Researcher: The target is a bacterial DUF3842 family protein: METRKKQTICVVDGQGGGIGAVVIKKLKDRFGEDVEIIALGTNAIATAQMLKSRANKGASGTNAIIQTVKKADVIIGPVGIIIPHAMMGEVTGPMAEAISLSDARKVLLPLSQENIDIVGVAGLPLPMLVDELMASHLSFIETQ

The starting nanobody is: EVQLVESGGGLVQAGGSLRLSCVASGISPNANNMAWYRQPPGNERDWVATINDGYKQYADSVKGRFTVSRDNAKNTLYLQMNSLEPEDTATYYCWDFLGDIWGQGTLVTVSS

Where do they meet?

Modeller: Around the target's Gly16 to Gly18, Gln49, Leu111 to Gln113, and a hydrophobic stretch, Pro125 to Pro127. All structures and binding outcomes here are computed, not measured. Numbering runs sequentially along each chain. Mutated residues are always the nanobody's, and the residues they touch are the target's.

Researcher: Asn52 in CDR2 only grazes Ile19. Assess whether Asn52Ile damages binding.

Modeller: It doesn't; predicted binding improves greatly. Ile52 rests against Gly18 and Leu126, a nonpolar surface that probably suits it better than an amide. This candidate becomes the reference, on which mutations are built and judged.

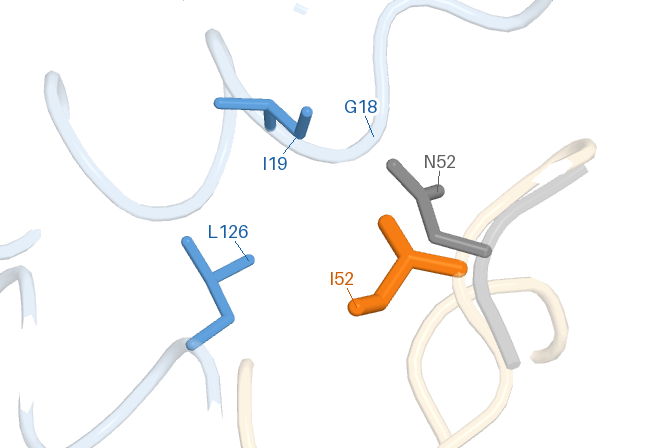
Asn52Ile, with the old side chain gray, the new one orange, and target residues Gly18, Ile19 and Leu126 blue. Only one of the repeated predictions is pictured each time, with dashes for its possible hydrogen bonds; the text goes by what most predictions agree on, which may be fewer bonds.

Researcher: Besides those Ile52 contacts, Gly54 brushes Gln113, and Trp95 in CDR3 meets Pro127. What do Ile52Pro, Gly54Ala and Trp95Arg do together?

Modeller: They sharply weaken predicted binding, leaving no reliable pose. Proline may distort CDR2, or arginine may suit Pro127 poorly. The reference stays.

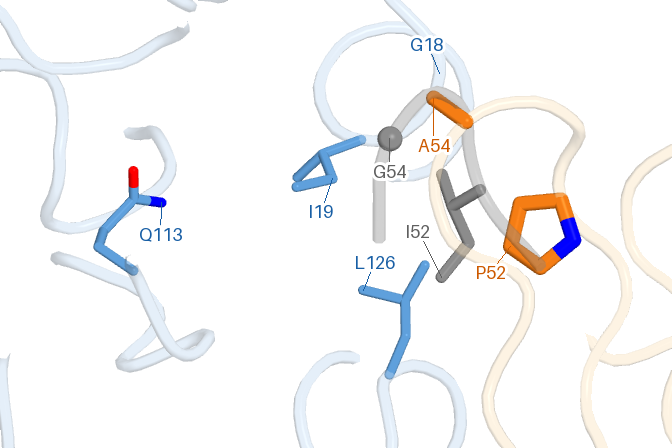
Ile52Pro and Gly54Ala near target Gly18, Ile19, Gln113 and Leu126.

Researcher: Asn33 in CDR1 hydrogen-bonds to Gly18's backbone, Trp95 meets Pro127, and Leu98 touches Ala21 and Val22. Up, down or flat after Asn33Gln, Trp95Asp and Leu98Gln?

Modeller: Far down in the prediction, so none is kept. Gln33 only skims Val22, Leu126 and Pro127, while Asp95 and Gln98 lose steady contact. Stripping hydrophobic surface from CDR3 plausibly contributes.

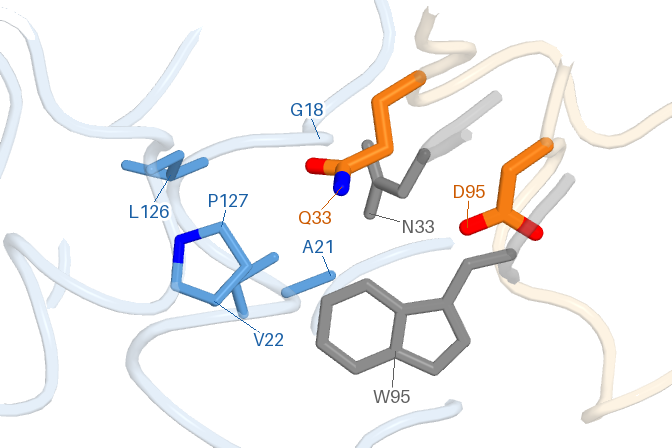
Asn33Gln and Trp95Asp near target Gly18, Val22, Leu126 and Pro127.

Researcher: Gln57 in CDR2 touches Leu111 and Pro125 and hydrogen-bonds to the Leu124 and Leu126 backbones. With Asn33 and Leu98 starting as before, summarise the consequence of Asn33Leu, Gln57Glu and Leu98Ile.

Modeller: Enhanced predicted binding, and a new reference. In a shifted pose, Leu33 nestles against Val22, Leu126 and Pro127, Glu57 touches Pro125 and keeps the Leu126 bond, and Ile98 reaches Lys25. Leucine's hydrophobic fit may help, but no single mutation can take the credit.

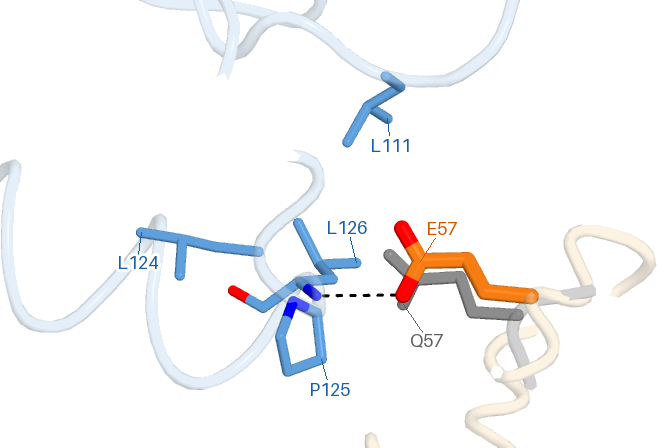
Gln57Glu beside target Leu111, Leu124, Pro125 and Leu126.

Researcher: Tyr55 in CDR2 lies against Leu111 and Leu126 and hydrogen-bonds to Ser112's backbone. Does Tyr55Trp damage binding?

Modeller: It does; predicted binding suffers badly, so tyrosine stays. Tryptophan touches both leucines but loses the hydrogen bond, and the nanobody's Glu57 stops packing against Leu126. The larger ring may fit awkwardly.

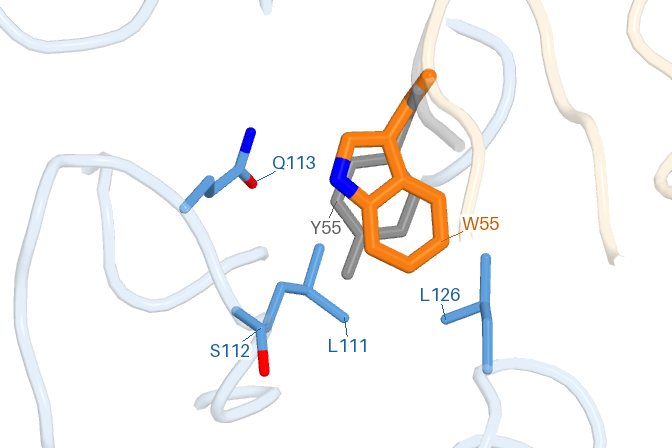
Tyr55Trp beside target Leu111, Ser112, Gln113 and Leu126.

Researcher: Ala31 in CDR1 grazes Gly18 and Gln49, Tyr55 holds those leucines, and Trp95 meets Pro127. What do Ala31Ser, Tyr55Lys and Trp95Met do?

Modeller: They greatly weaken modelled binding and are dropped. The pose moves, Lys55 hydrogen-bonds to Gln15 instead, and Ser31 and Met95 find no lasting partner. Losing two aromatic rings from hydrophobic surface is a likely cause.

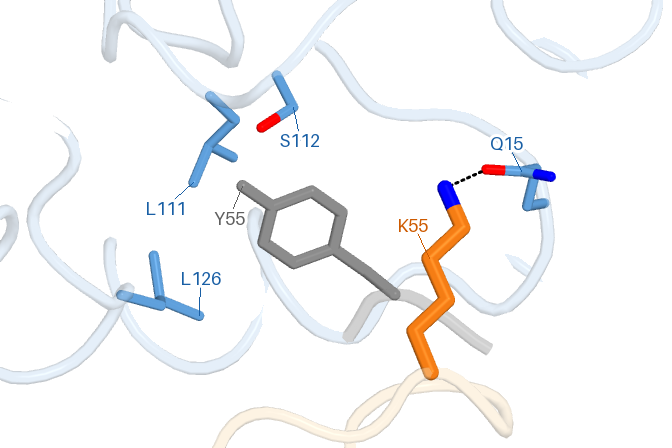
Tyr55Lys with target Gln15, Leu111, Ser112 and Leu126.

Researcher: Ile98 leans on Lys25. Up, down or flat after Ile98Ala?

Modeller: Predicted binding goes far down, so isoleucine stays. Alanine makes no steady contact, probably being too short to reach the lysine's hydrocarbon stem. The nanobody's Asp53 also comes near the target's like-charged Asp13.

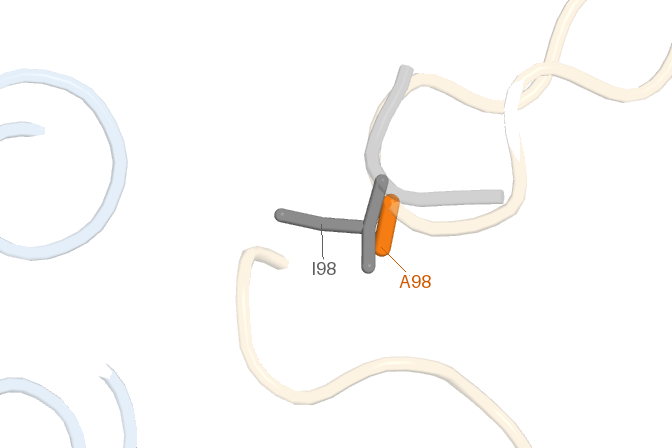
Ile98Ala, with the old binder laid onto the new pose and no target residue close enough to draw.

Researcher: Ile52 now touches Gly18, Ile19 and Val22, and Gly54 has no steady partner. Phe97 in CDR3 contacts Val22, Lys26, Pro127, Val130 and Asp131. Summarise the consequence of Ile52Val, Gly54Asp and Phe97Tyr.

Modeller: Enhanced computed binding, making this candidate the reference. Val52 touches just Gly18, and Asp54 nothing consistently. Tyr97 keeps the ring's contacts and adds a hydrogen bond to Asp131, a plausible source of the gain, though its effect isn't isolated.

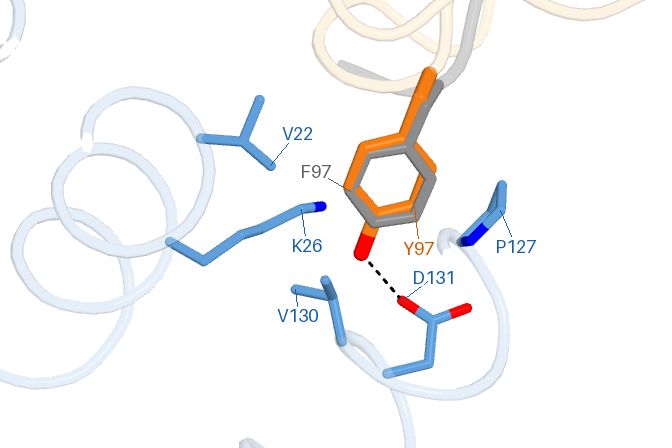
Phe97Tyr among target Val22, Lys26, Pro127, Val130 and Asp131.

Researcher: Given those tyrosine contacts, assess whether Tyr97Arg damages binding.

Modeller: It does; predicted binding suffers severely, and tyrosine is retained. No dependable pose emerges. Arginine could in principle pair with Asp131, but this spot between two helices seems to need a ring.

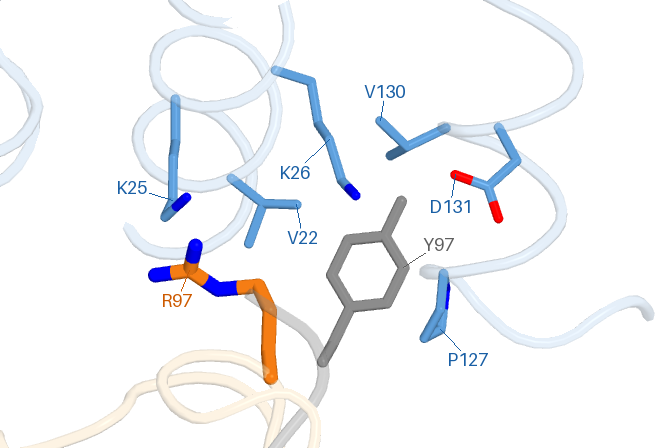
Tyr97Arg with target Val22, Lys26, Pro127, Val130 and Asp131.

Researcher: Ala31 now rests on Gln49. What does Ala31Glu do?

Modeller: Nothing notable; predicted binding holds steady, and the reference stands. Glutamate touches the same Gln49, suggesting room for a longer side chain.

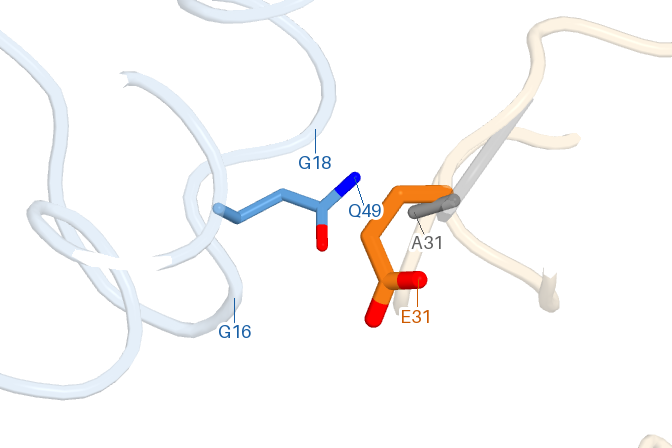
Ala31Glu near target Gly16, Gly18 and Gln49.

Researcher: Asn30 in CDR1 touches the target's Lys52, Glu57 holds Pro125 and Leu126, and Ile98 meets Lys25 and Lys26. Up, down or flat after Asn30Gln, Glu57Val and Ile98Leu?

Modeller: Far down, as modelled, so all are discarded. The nanobody shifts, Gln30 loses steady contact, Val57 meets Gly123, and Leu98 merely brushes Gln49. Valine's side chain cannot hydrogen-bond to Leu126's backbone, which may be part of the cost.

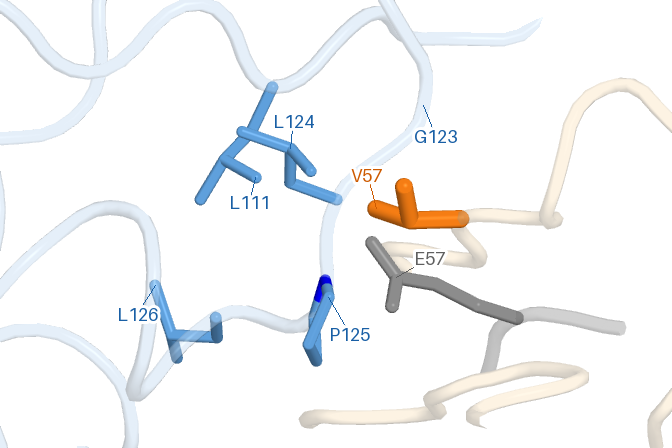
Glu57Val near target Gly123, Pro125 and Leu126.

Researcher: Asn30 touches the target's Lys52, Val52 meets Gly18, and Tyr97 bridges the helices. Summarise the consequence of Asn30Glu, Val52Leu and Tyr97Arg.

Modeller: Greatly reduced predicted binding, without a trustworthy pose; the reference holds. Tyr97Arg does similar harm alone, so this says little about the other two.

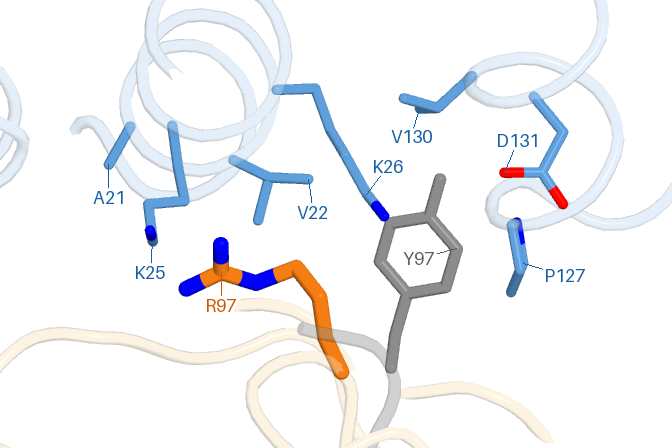
Tyr97Arg, with the variant laid onto the earlier design's pose, near target Val22, Lys26, Pro127 and Asp131.

Researcher: Ala31 touches Gln49, while its neighbours Asn32 and Met34 lack steady target contacts. Do Ala31Glu, Asn32Glu and Met34Leu damage binding?

Modeller: They don't; predicted binding is stable, and the reference is unchanged. Glu31 gains a salt bridge to the target's Lys52 and a backbone hydrogen bond to Lys25. Glu32 also pairs with Lys25, while Leu34 stays uninvolved. These extra contacts don't explain the flat result.

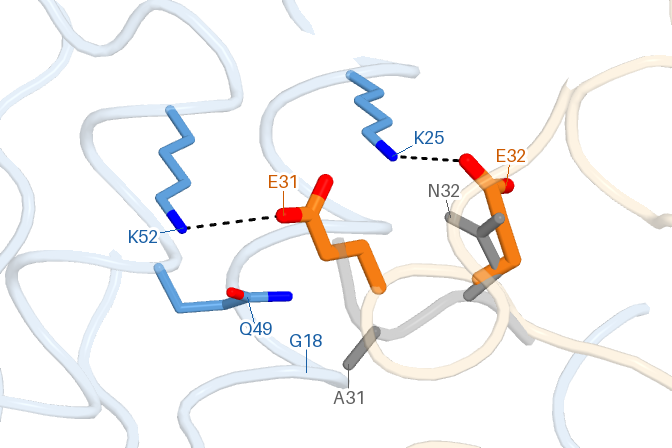
Ala31Glu and Asn32Glu with target Lys25, Gln49 and Lys52.

Researcher: What does Asn32Glu do alone, replacing that unengaged asparagine?

Modeller: Nothing notable; computed binding holds steady, so it isn't adopted. The Lys25 salt bridge forms again, perhaps only repaying the cost of pulling water off both charges.

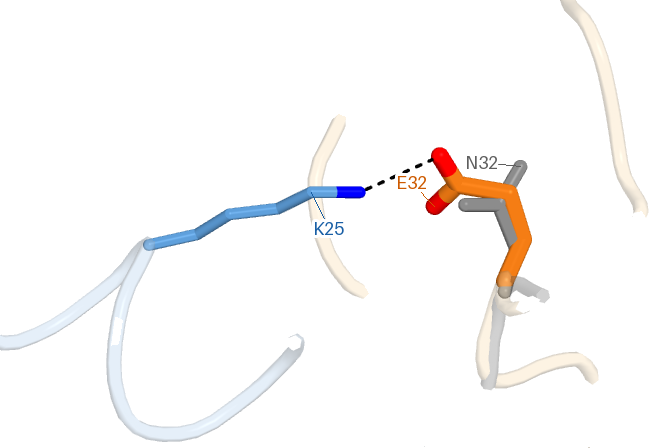
Asn32Glu beside target Lys25.

Researcher: Tyr55 lies against Leu111 and Leu126. Up, down or flat after Tyr55Asp?

Modeller: Down in the prediction, so tyrosine remains. Aspartate leaves both leucines and only skims Ile19, probably too short and too polar for this patch.

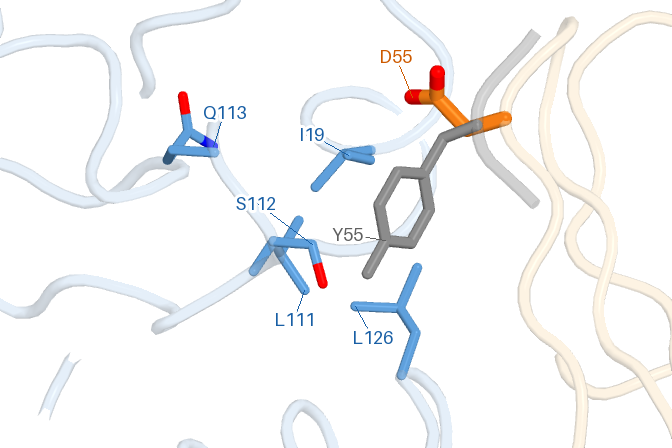
Tyr55Asp with target Ile19, Leu111 and Leu126.

Researcher: Glu57 touches Pro125 and Leu126, hydrogen-bonding to the latter's backbone. Summarise the consequence of Glu57Asn.

Modeller: Reduced predicted binding, so glutamate stays. Asparagine bonds to Leu124's backbone instead and loses the packing. One carbon shorter, it probably lacks the reach that glutamate and glutamine share.

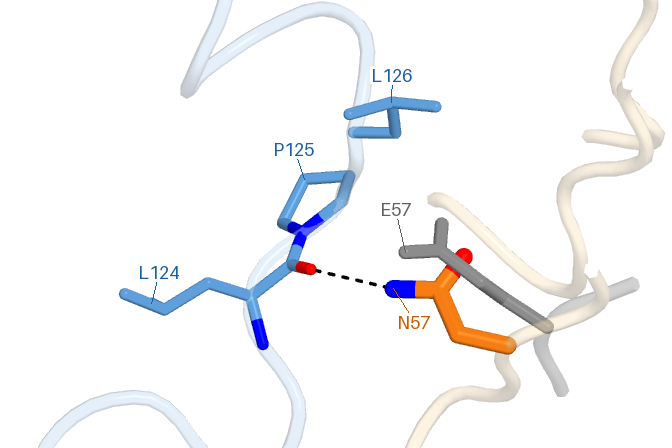
Glu57Asn beside target Leu124, Pro125 and Leu126.

Researcher: Which candidate is best overall?

Modeller: The one carrying Asn33Leu, Asn52Val, Gly54Asp, Gln57Glu, Phe97Tyr and Leu98Ile. It has a confidently modelled interface and is predicted to bind far better than the start.

Its sequence is: EVQLVESGGGLVQAGGSLRLSCVASGISPNANLMAWYRQPPGNERDWVATIVDDYKEYADSVKGRFTVSRDNAKNTLYLQMNSLEPEDTATYYCWDYIGDIWGQGTLVTVSS

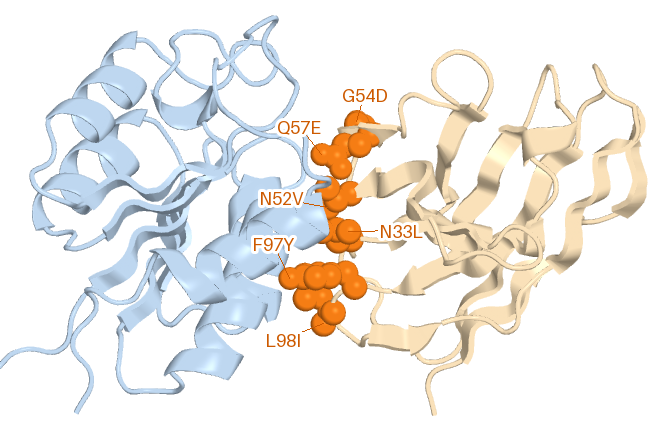
The final complex, target pale blue and binder pale orange, with side chains that differ from the start as orange spheres.

Researcher: What does this target want from a binder?

Modeller: The predictions favor hydrophobic cover over its Gly18, Val22, Leu111, Leu126 and Pro127. The nanobody supplies this with valine or isoleucine at 52, Tyr55 and Tyr97, plus Leu33 and Trp95, though neither of those two is tested alone. Its Ile98 provides the bulk to reach the target's Lys25 and Lys26.

Hydrogen bonds frame that packing, from the nanobody's Asp53 to the Gly17 and Gly18 backbones, Glu57 to Leu126's backbone, and Tyr97 to Asp131.

The predictions disfavor tryptophan or aspartate at nanobody position 55, shorter side chains at 57, arginine at 97 and alanine at 98. Extra salt bridges from positions 31 and 32 bring no expected gain.